Designing a minibinder for an M67 family peptidase from Thermoprotei

Target sequence: MKVLVIRKKDLVKIISEASKRTYEICGFLLGARKNNILEVLEVAFINNVSTVKEKAFYMDPIKIYNTLMYANRKSLEVIGIFHSHPNSTTPSRADLKYMRLWNIPWLIVNSYSKKYEAYILSNGRLEKIQVILKD

Starting binder: MKKIKKEFEEFLKYFSKEEKEEAEKIFDTYEKEKKKAKNAQELLRVMLKSMENIEEFLKKSGKDNEEFFRGFAKLLFPV

The two are predicted to dock like this:
């Protein structure tokens, strides 16, 4: 049973950035794993360069590479992906396709309602992950 | 390489036959290692290593610029 721990200020920043835009935002959650606790230590926003970015996201590959190099240098693990939807906190069909490839927590933020949920695809089943906010 | 042939053709014309073969080897290695990855951390490590190999290849080929790097990177990061 995995738990995603994130600072309130970081979640608020993700929600705020999502609410400022009509398109999906995205990025990586960087941190550490200790047993079943996934602790977010840094949030890496990555430009969405999708040609249909109001409906989908595609992270800028240059930013992905630089972020992975940064994380490696700082001994930070990529422990999650986040992105926003205008009207939902559930994964789209396209999201589910990539979740099979990227089997880590996915934090989805509804940019309109400001609600959020985290998920992982486990043994072919979509499971919600508890999100705990810390100061 | 066949799946992304059209996007890549504009960039490939700047490479020698030997350079094209080296690039293909990098992608072939990526595909093999990707299939072996059992979790996201292993997959991310394979992707990072492949991107490092592409960067080194581009430097050796005298084509170390953002456009070429981005062209190759699109092949590795489907998200």

Every structure and binding effect described here is predicted by computation, and none has been measured in a laboratory.

1. What does the swap M51→V do in the binder's third helix? Prediction: the variant is far inferior by the score, so the starting design remains the incumbent, the best so far. Binder M51 rests against target Y65, whereas the variant has no reliably modelled binding position. Valine is shorter and less suited to helices, so it may miss the ring or unsettle the helix.

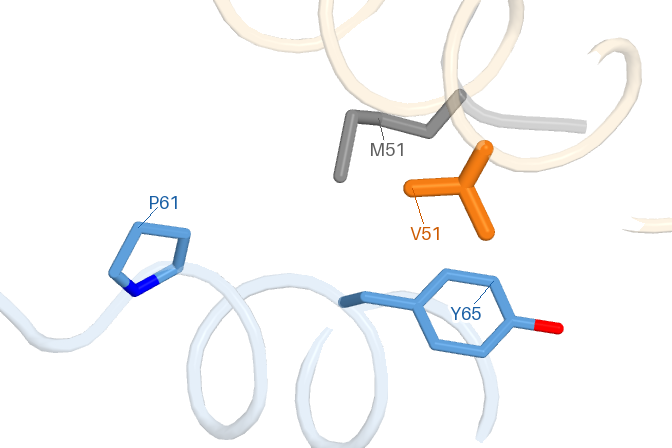
Binder M51→V beside target P61 and Y65, with the old side chain gray, the new one orange and target residues blue. Dashes in these pictures mark polar contacts in a single prediction; the description keeps to bonds found in a majority of the models.

2. What if Q41→L, M51→W and E52→L in helix 3 join V79→K at the binder's tail? Prediction: by the score, this variant is far inferior and is dropped. Binder Q41 originally hydrogen-bonds to target E77 and the V78 backbone, binder M51 and E52 meet target Y65, and binder V79 lies among target F57, Y98 and W102. No dependable complex emerges after the swaps. Lost hydrogen bonds, crowding and a charged tail could each contribute.

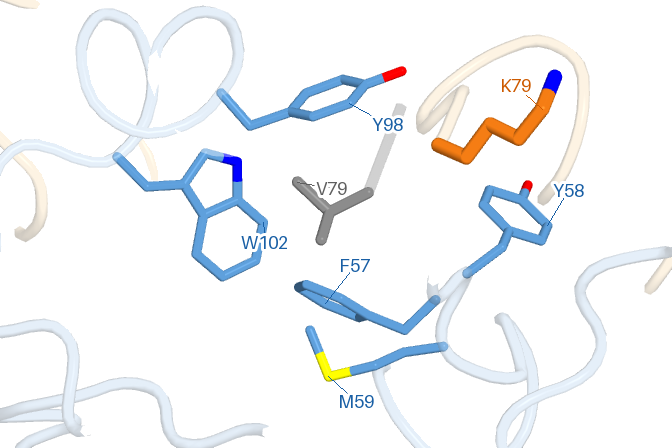
Binder V79→K near target F57, Y58, Y98 and W102, with the variant overlaid on the earlier design's pose.

3. How does Q41→Y fare alone in helix 3? Prediction: it is inferior by the score, and the incumbent stays. The variant cannot be placed on the target with confidence. Glutamine's flexible amide reaches both target E77 and the backbone of target V78, an arrangement that a bulky tyrosine probably cannot reproduce.

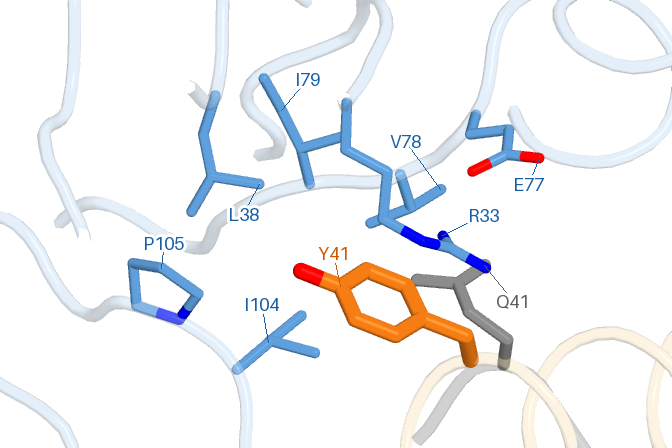
Binder Q41→Y with surrounding target residues, including R33, E77, V78 and I104.

4. Does K74→V, in helix 4, make a difference? Prediction: the variant is about level by the score and is not adopted. Both lysine and valine only graze target Y58 and P61, which suggests that this position contributes little to the interface.

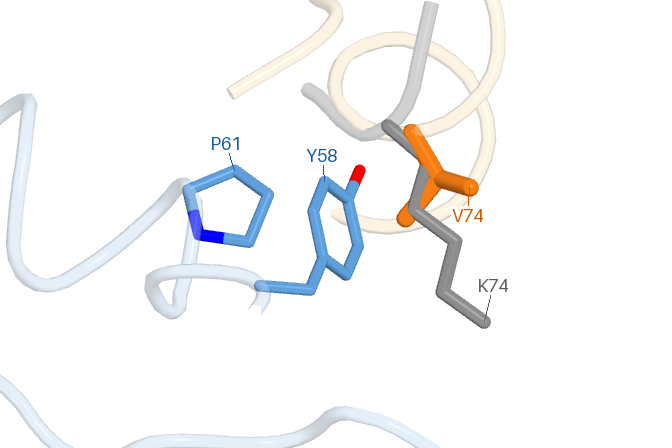
Binder K74→V beside target Y58 and P61.

5. What follows from F77→L in the binder's tail loop? Prediction: the score is essentially unchanged, and F77 stays. The phenylalanine touches target P61, I64 and L68 and makes a backbone hydrogen bond to target Y58. Leucine keeps only the P61 and I64 contacts. Elsewhere, binder P78 gains contact with target W102 while binder A40 leaves target I104. A smaller nonpolar residue seems tolerable, perhaps because the tail adjusts.

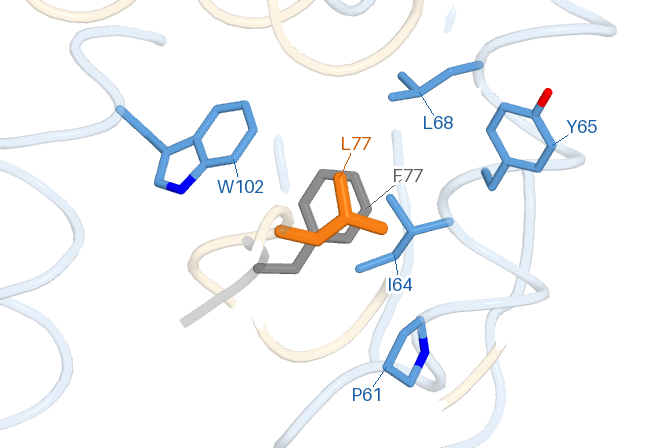
Binder F77→L among target P61, I64, Y65, L68 and W102.

6. How does the design respond to A73→Y in helix 4? Prediction: the variant is inferior by the score and is set aside. The small alanine sits against target P61, but with tyrosine the binder's placement becomes uncertain. A large, rigid ring may not fit the available space.

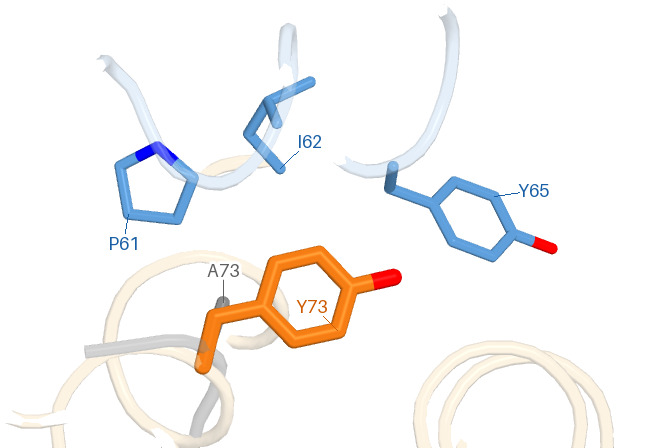
Binder A73→Y near target P61, I62 and Y65.

7. What comes of L43→M and L44→T in helix 3, together with R70→Y and A73→D in helix 4? Prediction: the incumbent stands, as this combination is far inferior by the score. Before the swaps, binder L43 touches target L101, and binder L44 nestles among target L68, V78 and W102. Binder R70 forms a salt bridge with target D60 and leans on target I62, while binder A73 meets target P61. The variant yields no trustworthy complex. Removing the salt bridge and putting polar groups on nonpolar surfaces are plausible causes, though no swap is isolated.

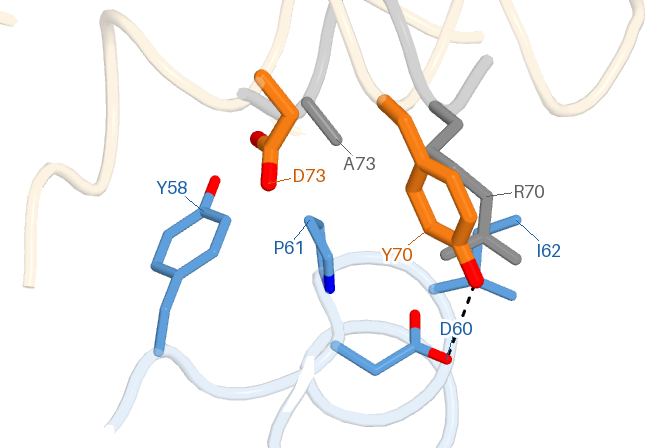
Binder R70→Y and A73→D beside target Y58, D60, P61 and I62.

8. What happens with V79→P, at the binder's last residue? Prediction: this variant is superior by the score and becomes the incumbent. Valine contacts target F57, Y98 and W102, whereas proline settles against target Y58, and binder F77 gives up its contact with target P61. The contacts alone do not explain the gain. Proline restricts the backbone and often pairs well with aromatic rings, so it may steady the tail.

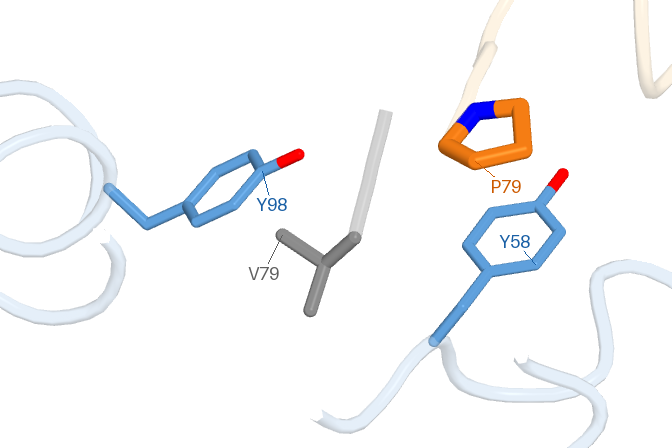
Binder V79→P near target Y58 and Y98, with the old binder overlaid on the new pose.

9. How do N39→Q in the loop before helix 3, E52→Q and E55→L within that helix, and E66→K in helix 4 work together? Prediction: the result is far inferior by the score, and none is kept. Binder positions 52 and 55 still touch target Y65, and 66 still touches target I62, but leucine cannot make E55's hydrogen bond to Y65. Binder position 39 loses its faint contact with target N103. Binder A40 also loses a backbone hydrogen bond to N103, and binder L43 and L44 part from target W102 and L68, respectively. New contacts from binder L48 to target M69 and binder P78 to target Y98 apparently do not compensate.

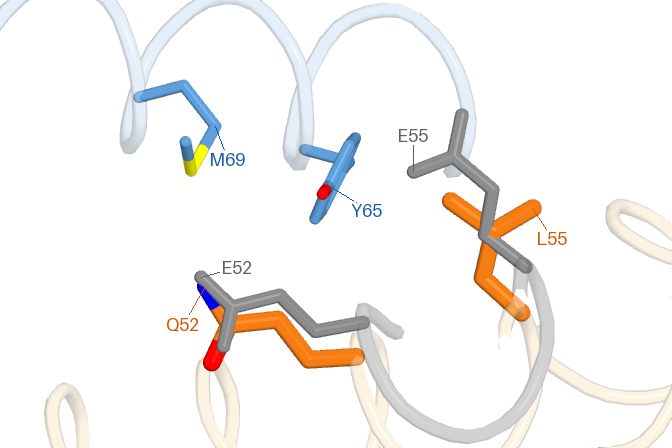
Binder E55→L and E52→Q beside target Y65 and M69.

10. What is the effect of L44→M in helix 3? Prediction: the two designs are roughly tied by the score, so leucine stays. Methionine reaches the same target residues, L68, V78 and W102, although binder E66 slips away from target I62. This patch appears to accept either of these similarly sized hydrophobic side chains.

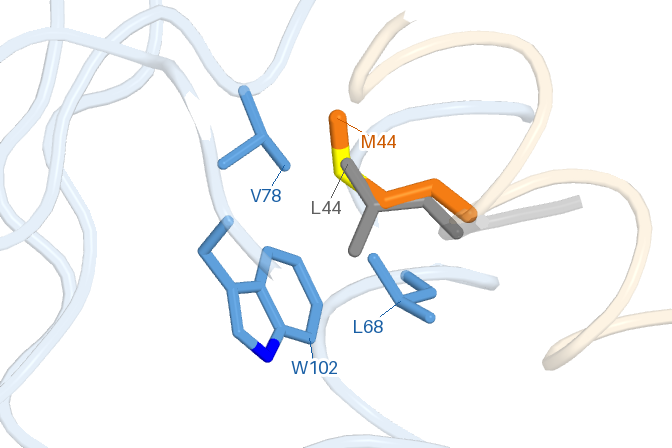
Binder L44→M among target L68, V78 and W102.

11. Where does A73→L, in helix 4, leave the design? Prediction: superior by the score, this variant takes over as incumbent. Leucine keeps alanine's contact with target P61 and extends to target I62, probably covering more nonpolar surface. Since tyrosine fares worse here, shape and chemistry seem to matter more than added size.

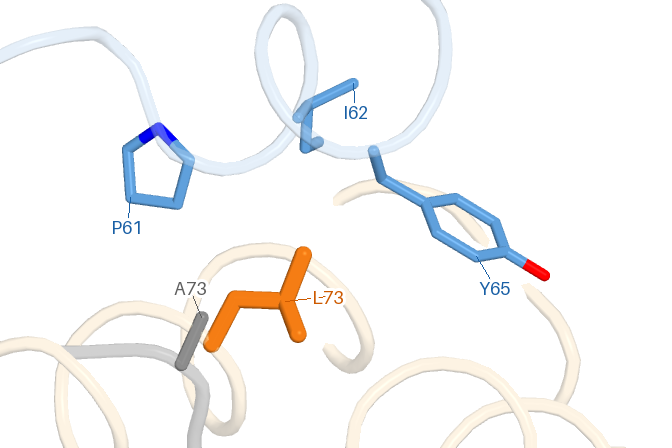
Binder A73→L near target P61, I62 and Y65.

12. What does A37→G do in the loop before helix 3? Prediction: it is far inferior by the score, and alanine is retained. Alanine only brushes target L101, and glycine makes no lasting contact. Nearby, binder A40 loses its backbone hydrogen bond to target N103 and binder L43 leaves target W102, although binder E52 and F77 gain contacts with target M69 and I64, respectively. Glycine's flexibility may loosen the loop that positions the start of helix 3.

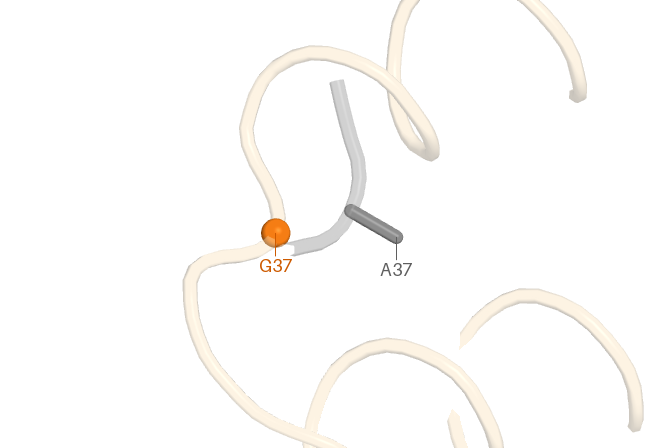
Binder A37→G, with no target residue near enough to be drawn.

13. What about N39→D in that loop, L43→V and E52→L in helix 3, and P79→I at the tail? Prediction: the variant proves far inferior by the score and is discarded. Binder position 39 loses its light touch on target L101 and N103, and the shorter V43 reaches neither target L101 nor W102. Binder L52 adds target M69 to its Y65 contact, while binder I79 trades target Y58 for Y98. Binder A40 loses target W102 and N103, and target L68 exchanges binder L44 for M51. A weaker hold around target W102 may be responsible, but the tail changes too.

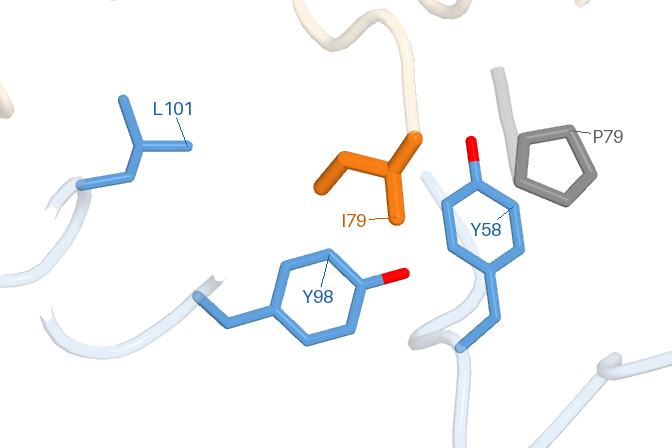
Binder P79→I near target Y58, Y98 and L101.

14. How does E66→W fare in helix 4? Prediction: by the score it is far inferior, leaving the incumbent in place. Glutamate lies against target I62, and with tryptophan no convincing bound arrangement is found. Although isoleucine is a nonpolar neighbor, the large ring may crowd it, or the binder may depend on the lost charge.

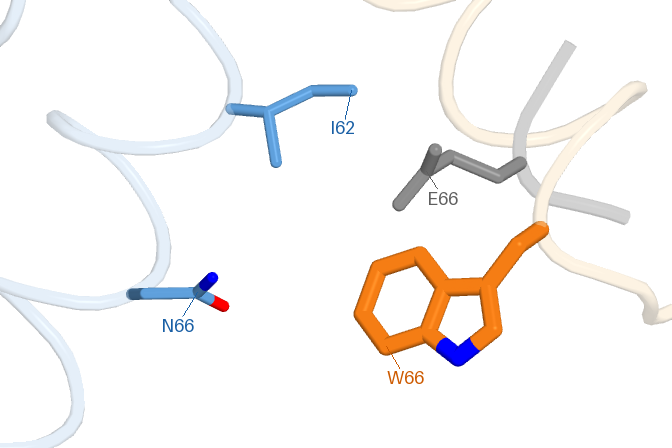
Binder E66→W beside target I62 and N66.

15. What results from M1→D at the binder's N-terminus, E52→Q and E56→K in helix 3, and K74→E in helix 4? Prediction: the variant is superior by the score, and all four swaps pass into the new incumbent. Binder Q52 keeps target Y65 and adds target M69. Binder positions 1 and 56 have no stable contact before or after, and 74 still only skims target Y58 and P61. The added contact or the redistributed charge may help, but no single swap can be credited, and E52→Q also appears in the far inferior variant 9.

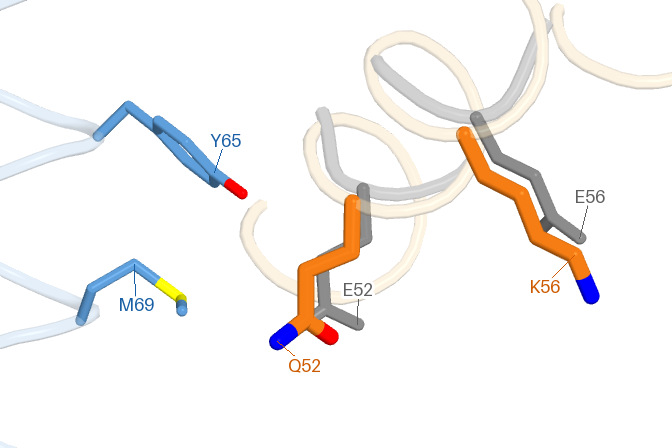
Binder E52→Q and E56→K, shown with target Y65 and M69.

16. What does the tail swap F77→L do in this incumbent? Prediction: it is again about equal by the score, so F77 remains. Leucine preserves the backbone hydrogen bond to target Y58 and adds contact with target I64. Meanwhile binder A40 loses target W102 and its hydrogen bond to target N103, and binder L44 loses target L68. These losses are tolerated here, so they may not by themselves explain variants 9, 12 and 13.

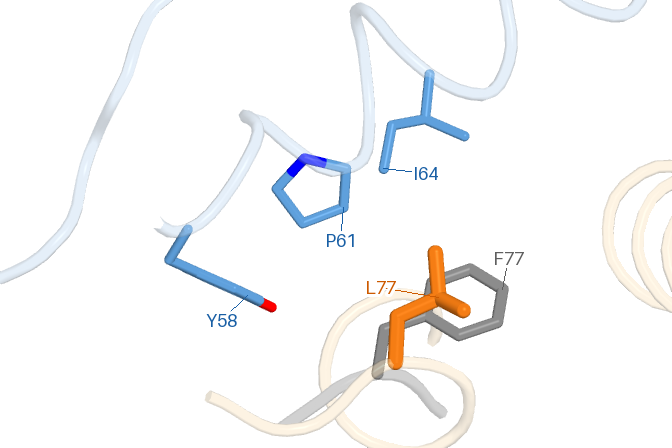
Binder F77→L beside target Y58, P61 and I64.

The best design overall is variant 15, which carries M1→D, E52→Q, E56→K, A73→L, K74→E and V79→P. It is far superior to the starting design by the score, and its interface is predicted with confidence.

Final binder: DKKIKKEFEEFLKYFSKEEKEEAEKIFDTYEKEKKKAKNAQELLRVMLKSMQNIEKFLKKSGKDNEEFFRGFLELLFPP

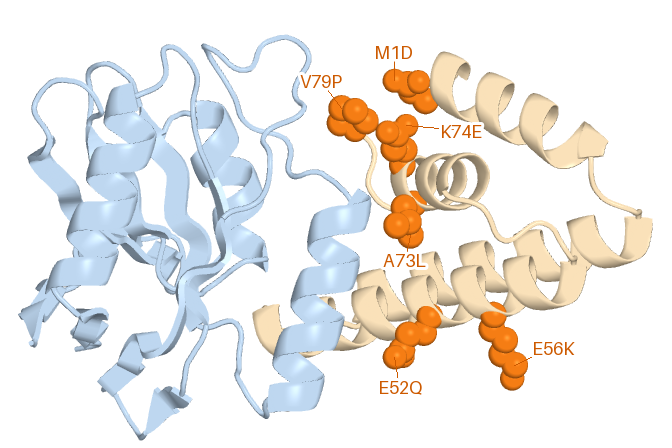
The whole final complex, with the target pale blue, the binder pale orange and side chains that differ from the start as orange spheres.

Against this target, the predictions favor a hydrophobic face on helix 3. Binder A40, L43, L44 and M47 gather around target W102, with methionine also tolerated at 44, while binder L48 and M51, joined by F69 from helix 4, cover target Y65. Polar groups border this face: binder Q41 hydrogen-bonds to the target V78 backbone, binder E55 hydrogen-bonds to target Y65, and binder R70 pairs with target D60. The clearest single gains come from leucine at binder position 73, spanning target P61 and I62, and proline at 79, against target Y58. Binder position 77 accepts phenylalanine or leucine, and 74 appears permissive.

The predictions disfavor glycine at binder position 37, valine at 51, tyrosine at 41 or 73, and tryptophan at 66. They also suggest preserving the contact between binder L43 and target W102, along with the polar contacts of binder E55 and R70, although that evidence comes from variants in which several things change at once.